Biochemist: The target is an alcohol dehydrogenase catalytic domain-containing protein from the Acinetobacter calcoaceticus/baumannii complex, with this sequence: MKCITFKGAGGPEVITVSERPMPELTDDGILIEVVAAGINGQDVMQRKGLYAPPPGVTDIPGLEVSGIVKQVGKQVTKFKAGDEVCALVPGGGYAEYVVAHQDNVLFIP

Our 70-residue minibinder starts as: QYLSAGVRKLMRALANLPADPGSSAVVVARFKRDGDESEAERRRAERLKRRLEELAPYFRKRRKKKGWFQ

Modelled complex:
């Protein structure tokens, strides 16, 4: 899948398009096709090497998205494929797809 | 290399947004080729962008409480 990554820390020149594996869908996770993404000062700080993602979190930036549910994990009952949602993630939002924990996902009416 | 309008907007925002707390923007970030989307898909993308803009303050507060969302 296509995504945005940083080639190390620095100025705008480190911003690149990369190819990464599809994110792993967990039993309590929701696979979202990203349509819109939020950009925050924290993402710029991550580009500059002033903040790191939490341990075990992807280095793909992006903390909030809206999009379309593609698949849900085995424990997820409140969402289904085709639902329009917003989500908060610890990283990975600047990609074609992201997995969010179901508790951090909201329906868009 | 081809980059969609949405990907270009995302990269530009990452390049130009101030690194201070409270600075934010929302963009349609489709990696899909330009011209492959229908009018209905374009309208949906704008709706999804607007809803994310409306929820951004809520997500900012929630990130602070979690500490690991930045």
């Amino acid at each position: 899948m296509k995504c945005i990554t940083f080639k190390g820390a620095g100025g705008p020149e480190v911003i690149t398009v990369s190819e990464r594996p599809m994110p792993e869908l967990t039993d309590d996770g929701i696979l979202i096709e990203v349509v819109a993404a939020g950009i925050n000062g924290q993402d710029v700080m991550q580009r500059k090497g002033l903040y790191a993602p939490p341990p075990g979190v992807t280095d793909i930036p992006g903390l909030e998205v809206s999009g379309i549910v593609k698949q849900v994990g085995k424990q997820v009952t409140k969402f289904k494929a085709g639902d329009e949602v917003c989500a908060l993630v610890p990283g990975g939002g600047y990609a074609e797809y992201v997995v969010a924990h179901q508790d951090n996902v909201l329906f868009i009416p | 290399q081809y980059l969609s309008a949405g990907v270009r907007k995302l990269m530009r925002a990452l390049a130009n947004l101030p690194a201070d707390p409270g600075s934010s923007a929302v963009v349609v970030a489709r990696f899909k080729r330009d011209g492959d989307e229908s009018e209905a898909e374009r309208r949906r993308a704008e709706r999804l962008k607007r809803r994310l803009e409306e929820l951004a303050p809520y997500f900012r507060k929630r990130r602070k409480k979690k500490g690991w969302f930045q």

Where does it sit?

Structural biologist: Its first helix lies against target I4, I15, I39 and Y94, its strand pairs with the target's V35 to I39 stretch, and its second helix covers target E64, E84, C86, L88 and L106. All structures and outcomes here are computed, not measured.

Biochemist: Take that as the working design. If we mutate the binder's A to P at position 25, L to Q at 48, R to K at 51 and F to M at 69, should we expect improvement?

Structural biologist: No, expect a decline. Proline has no amide hydrogen, and the strand loses its backbone hydrogen bond to target I39, a plausible cause. Q48 and K51 still touch the target.

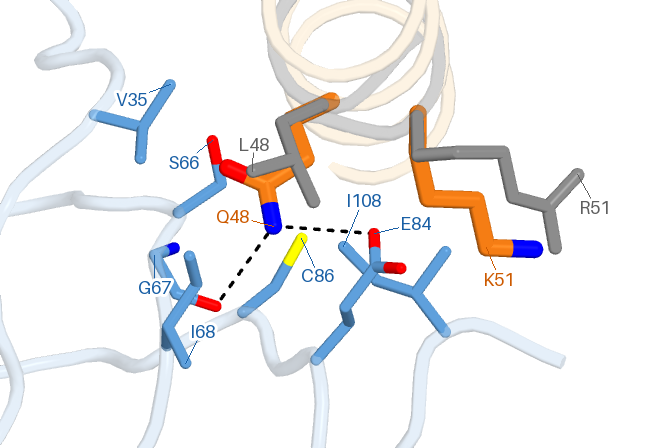
L to Q at 48 and R to K at 51 near target V35, E84 and I108, with old side chains gray, new ones orange and target residues blue. The close-ups each come from a single predicted structure, whose polar contacts are dashed; the text goes by what most predictions agree on, which may be fewer bonds.

Biochemist: After L to Y at position 52 and R to K at 63, does binding go down?

Structural biologist: Yes, sharply, in the prediction. Binder L52 nestles among target A36, A37, E64, V65, S66 and C86. Tyrosine hydrogen-bonds to E64 but loses A36, A37 and V65, suggesting a poor fit. K63 keeps arginine's contacts.

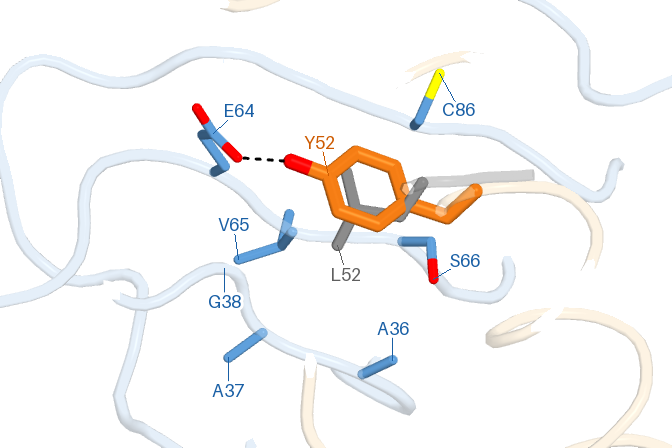
L to Y at 52, with target A36, A37, E64 and C86.

Biochemist: Does L to E at position 17, with R to W at 47, hold the target more firmly?

Structural biologist: Less firmly, as modelled. Binder position 17 trades packing on target I39, N40 and V44 for a salt bridge to target K48, while position 47 gives up its bridge to target E84. Either could hurt.

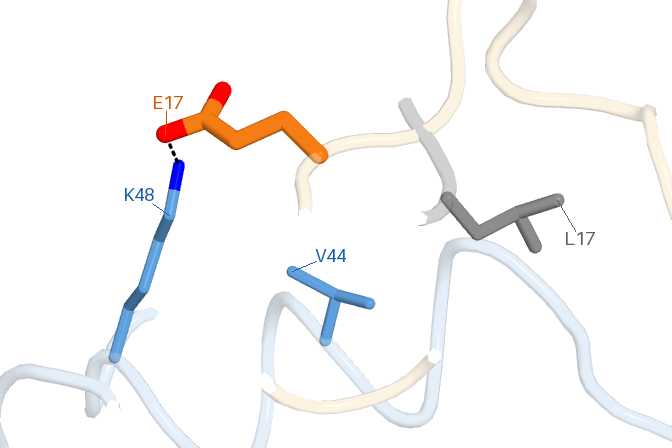
L to E at 17 near target V44 and K48, with the old binder overlaid on the new pose.

Biochemist: Suppose the working design acquires V to T at position 27, R to Y at 44, L to A at 52 and W to Y at 68. Which way does binding move?

Structural biologist: Far downward, the prediction says. Alanine nearly empties the pocket binder L52 fills. T27 also stops packing on target I39, Y44 cannot form a salt bridge to target E84, and Y68 leaves target P90, so the cost may be shared.

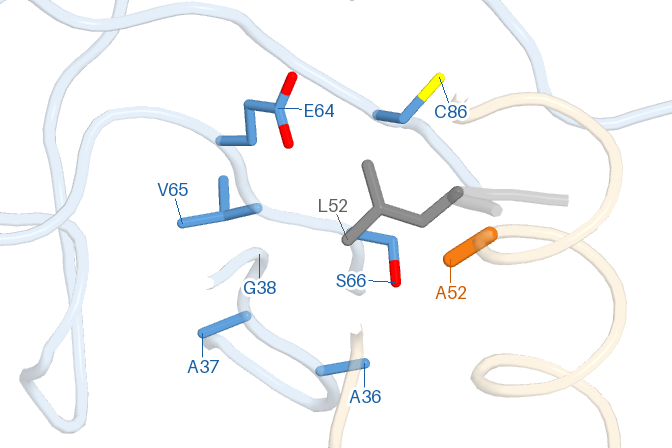
L to A at 52, with target A36, A37, S66 and C86.

Biochemist: Should L to W at position 17 and R to Y at 63 improve the binder?

Structural biologist: No, expect weaker binding. W17 keeps leucine's partners, but Y63 loses the salt bridge to target E64 and the hydrogen bond to target N40, making it the likelier culprit.

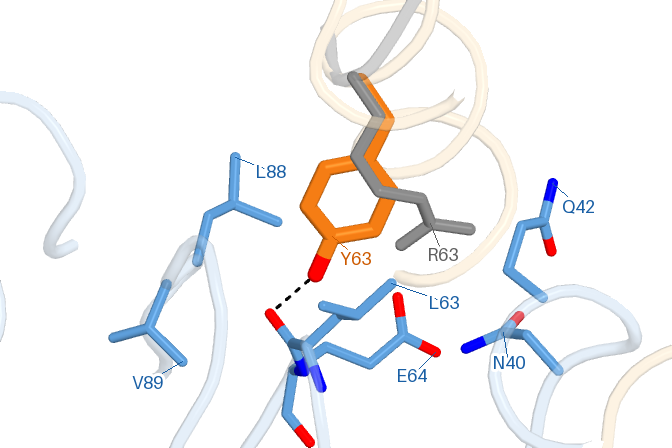
R to Y at 63, with target N40, E64 and L88.

Biochemist: Does binding fall with L to F at position 10 and F to V at 31?

Structural biologist: Yes, a fall is predicted. F10 adds contact with target I4 and A37, but valine seems too short to replace the binder's F31 ring across target K2, C3 and Y94 to E96.

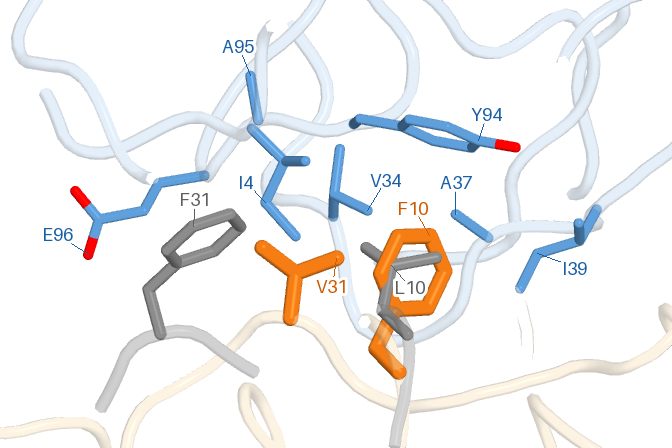
F to V at 31 and L to F at 10 near target I4, I39 and Y94, with the old binder overlaid on the new pose.

Biochemist: Is the grip firmer with L to S at position 3, A to G at 13, F to E at 31 and L to V at 52?

Structural biologist: No, the modelled grip is much weaker. S3 and E31 lose steady contact, G13 only grazes target I39, and V52 retains just target S66. Several hydrophobic contacts shrink together, so none can be singled out.

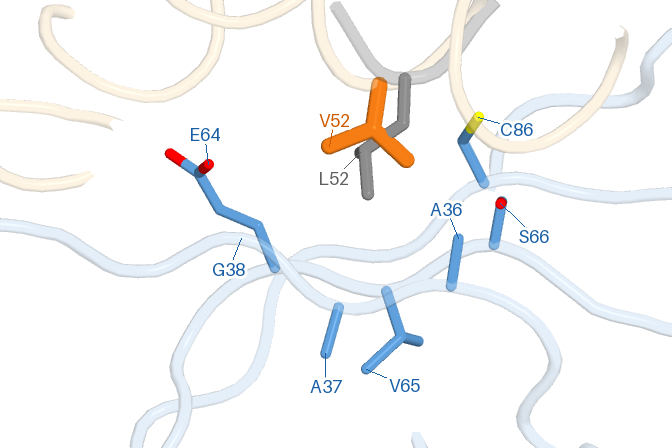
L to V at 52, with target A36, A37, S66 and C86.

Biochemist: Where would L to K at position 3, K to M at 49, R to Q at 63 and F to L at 69 take binding?

Structural biologist: Downward, by prediction. K3 leaves target V17, and neutral Q63 replaces the salt bridge to target E64 with a hydrogen bond. New packing of L69 on target Q42 and L63 apparently cannot compensate.

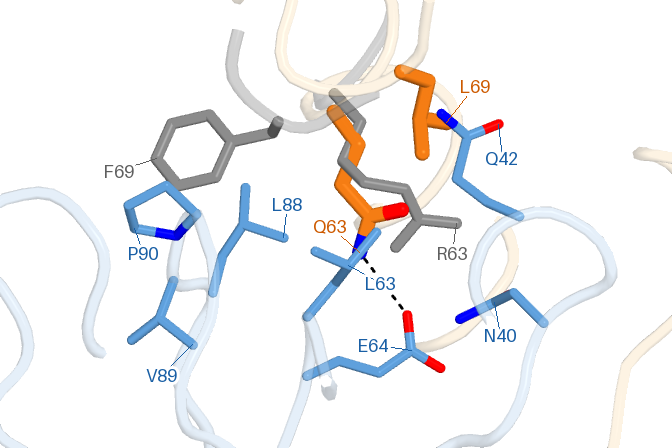
R to Q at 63 and F to L at 69, with target Q42, L63 and E64.

Biochemist: If we introduce A to V at position 25 and F to Y at 31, should we expect a gain?

Structural biologist: Expect no meaningful change. V25 keeps the backbone bond to target I39. Y31 preserves much of the ring's packing and hydrogen-bonds to the backbone of target Y94 and A95. Both look tolerated, though we leave them behind.

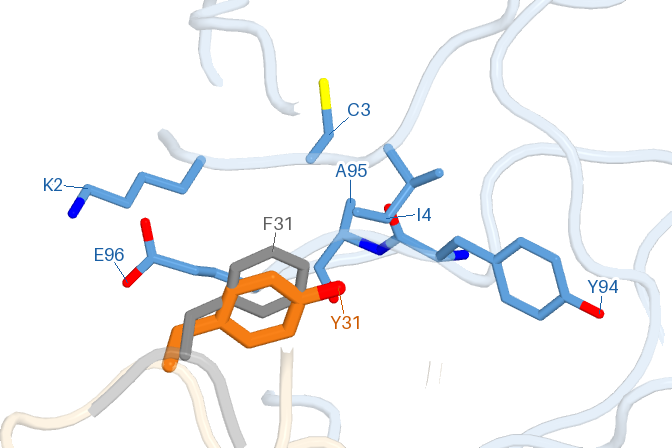
F to Y at 31, with target K2, Y94, A95 and E96.

Biochemist: After K to A at position 61, R to L at 62, K to L at 66 and W to Y at 68, does binding drop?

Structural biologist: No, it stays about level in the prediction. Binder positions 61 and 66 have little contact either way, and L62 packs on target L88 as arginine does. Y68 loses target P90, suggesting that contact is dispensable.

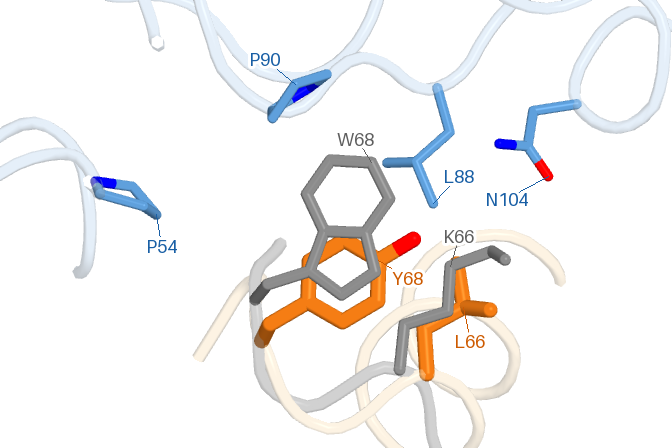
W to Y at 68 and K to L at 66, with target L88, P90 and N104.

Biochemist: Do R to E at position 44 and L to P at 55 tighten the hold?

Structural biologist: No, a far looser hold is predicted. E44 puts a negative charge beside target E84, replacing a salt bridge. P55 loses target C86 and L106, and proline probably disturbs the binder's second helix.

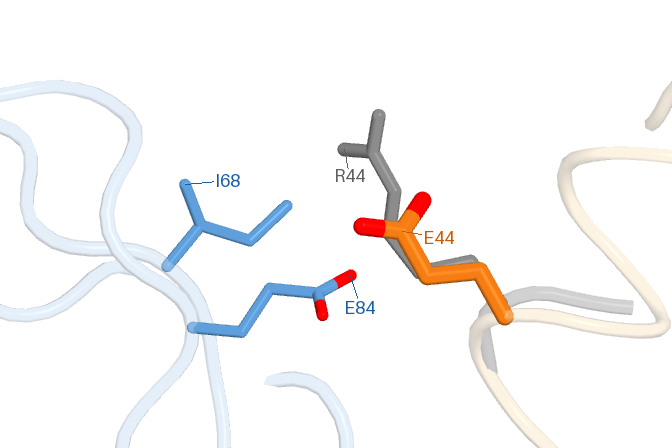
R to E at 44, with target I68 and E84.

Biochemist: Imagine A to G at position 25 and R to K at 63. Which direction?

Structural biologist: Downward, as computed. Both keep their contacts, so the cause is unclear. Glycine might loosen the strand, and binder L17 does slip off target N40 and V44.

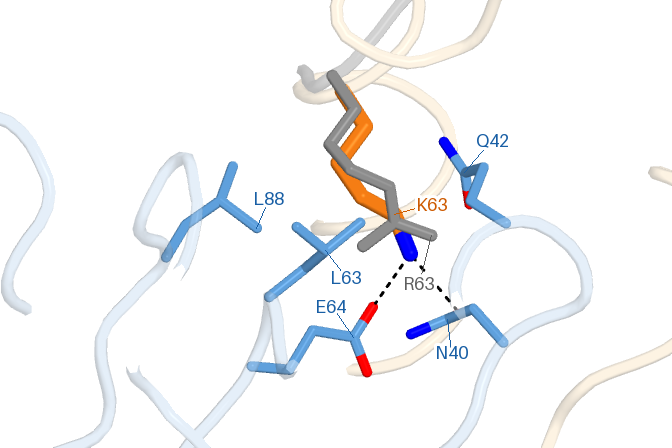
R to K at 63, with target N40, E64 and L88.

Biochemist: Would V to I at position 7, A to T at 15, L to F at 48 and F to Y at 69 help?

Structural biologist: No, expect a decline. The contacts don't explain it: T15 stays on target P12, while I7, F48 and Y69 all touch more of the target. More contact need not mean better fit.

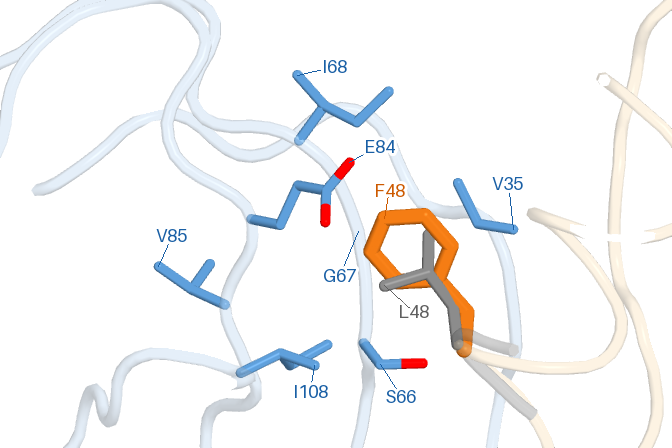
L to F at 48, with target V35, I68, E84 and I108.

Biochemist: Does binding weaken after A to L at position 19 and R to Y at 51?

Structural biologist: No, it is predicted to hold about steady. L19 stays on target V44 and reaches target K48, while Y51 stays on target I108 and reaches P109. These spots seem to accept bulk without rewarding it.

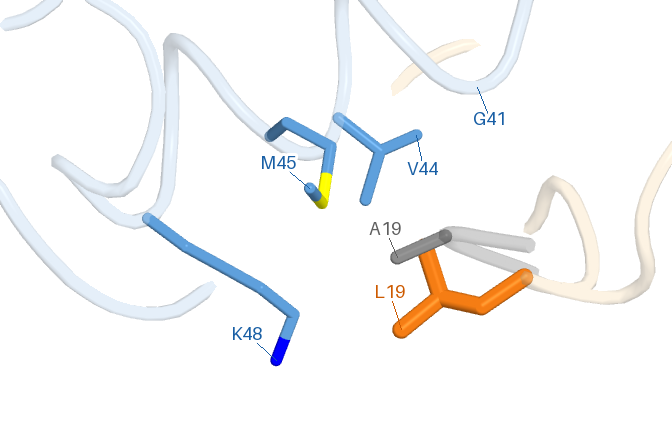
A to L at 19, with target V44 and K48.

Biochemist: Is the target held more firmly with A to G at position 29 and F to K at 59?

Structural biologist: Less firmly, in the model. G29 keeps its backbone bond to target V35. K59 gains a salt bridge to target E64 but abandons target C86, A87 and L106, a patch that probably needs the hydrophobic ring.

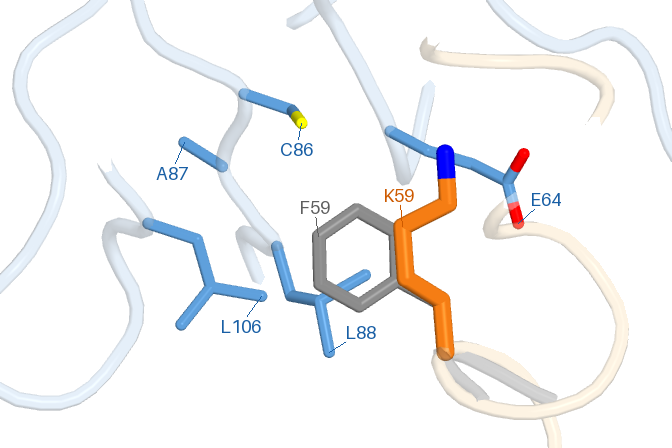
F to K at 59, with target E64, C86, L88 and L106.

Biochemist: With L to M at position 3 and L to W at 14, where does binding head?

Structural biologist: The prediction points down. M3 only brushes target V17. W14 loses leucine's packing on target F6 and its backbone bond to target R47. Binder M11 and A13 lose contacts too, as though tryptophan displaces the helix.

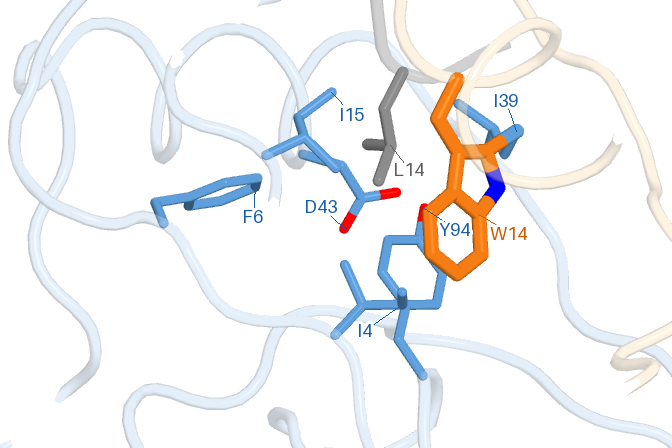
L to W at 14, with target F6, I15, I39 and Y94.

Biochemist: If we introduce G to E at position 35 and R to L at 62, should the binder improve?

Structural biologist: Yes, improvement is expected, and this mutant becomes the working design. Contacts at these positions don't explain it: binder 35 stays clear of the target, and 62 still packs on target L88. Elsewhere, binder L14 gains target D43 and binder F31 gains target I4.

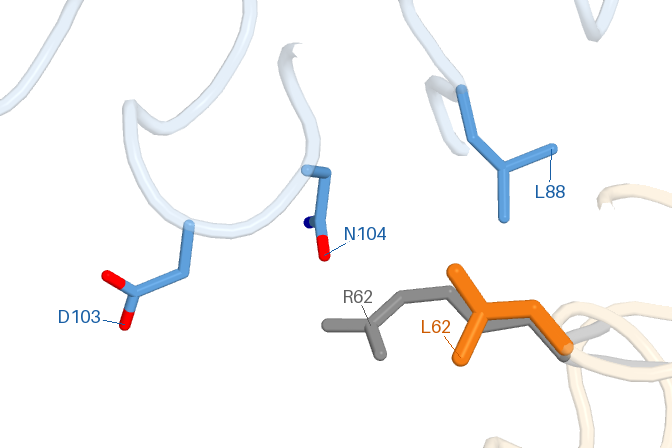
R to L at 62, with target L88 and N104.

Biochemist: From there, does binding go down with A to I at position 19, R to L at 30, F to Y at 59 and F to Y at 69?

Structural biologist: Yes, steeply, as modelled. I19 shifts off target V44, L30 loses arginine's salt bridge to target E33, and Y59 hydrogen-bonds to the target A87 backbone but loses L106. Y69 packs on target Q42. The hydroxyl at 59 may suit its greasy surroundings poorly, though nothing isolates it.

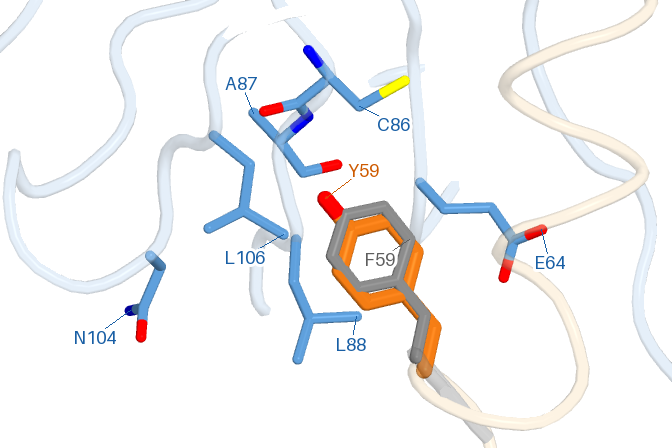
F to Y at 59, with target C86, A87, L88 and L106.

Biochemist: Do R to E at position 12, L to K at 55, A to K at 56 and K to L at 66 give a firmer hold than the working design?

Structural biologist: Yes, firmer by prediction, so we keep them. Where alanine only grazes target E64, K56 forms a salt bridge and also hydrogen-bonds to target N40. That may drive the gain, but it is never tested alone. K55 loses target C86 yet still packs on L106, L66 gives up a hydrogen bond to target N104, and position 12 stays out of contact.

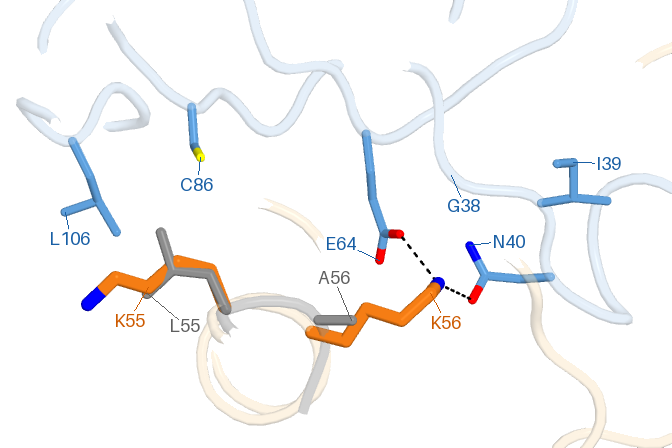
L to K at 55 and A to K at 56, with target N40, E64 and L106.

Biochemist: Which design comes out best?

Structural biologist: That last mutant, with E12, E35, K55, K56, L62 and L66. Its predicted binding is far better than the start's, and its interface is modelled confidently: QYLSAGVRKLMEALANLPADPGSSAVVVARFKRDEDESEAERRRAERLKRRLEEKKPYFRKLRKKLGWFQ

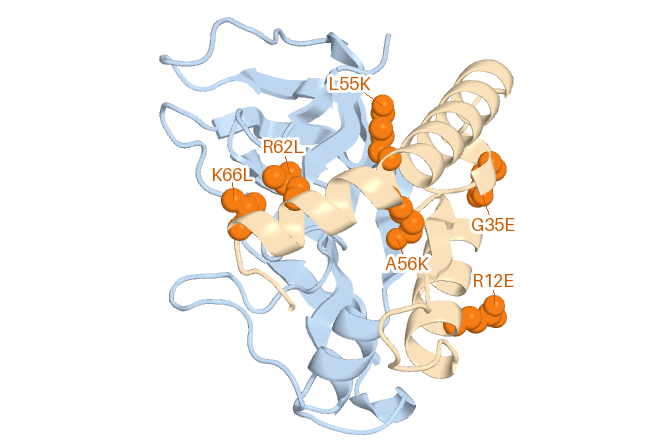
The final complex, with the target pale blue, the binder pale orange and side chains that differ from the start as orange spheres.

Biochemist: So what does this target want?

Structural biologist: Mutations come in groups, so each assignment is an inference. The predictions favor backbone pairing through binder positions 25, 27 and 29, leucines at 14 and 17 around target I39, and an aromatic ring at 31 against target Y94. On the second helix they favor leucine at 48 and 52, phenylalanine at 59, and positive side chains facing the target's acids: 56 and 63 toward E64, 44 and 47 toward E84. Positions 55 and 62 are more forgiving, accepting leucine or a long basic side chain.

They disfavor proline in the strand or second helix, a negative charge beside target E84, larger or smaller replacements at 52, and trading broad hydrophobic packing for a polar contact.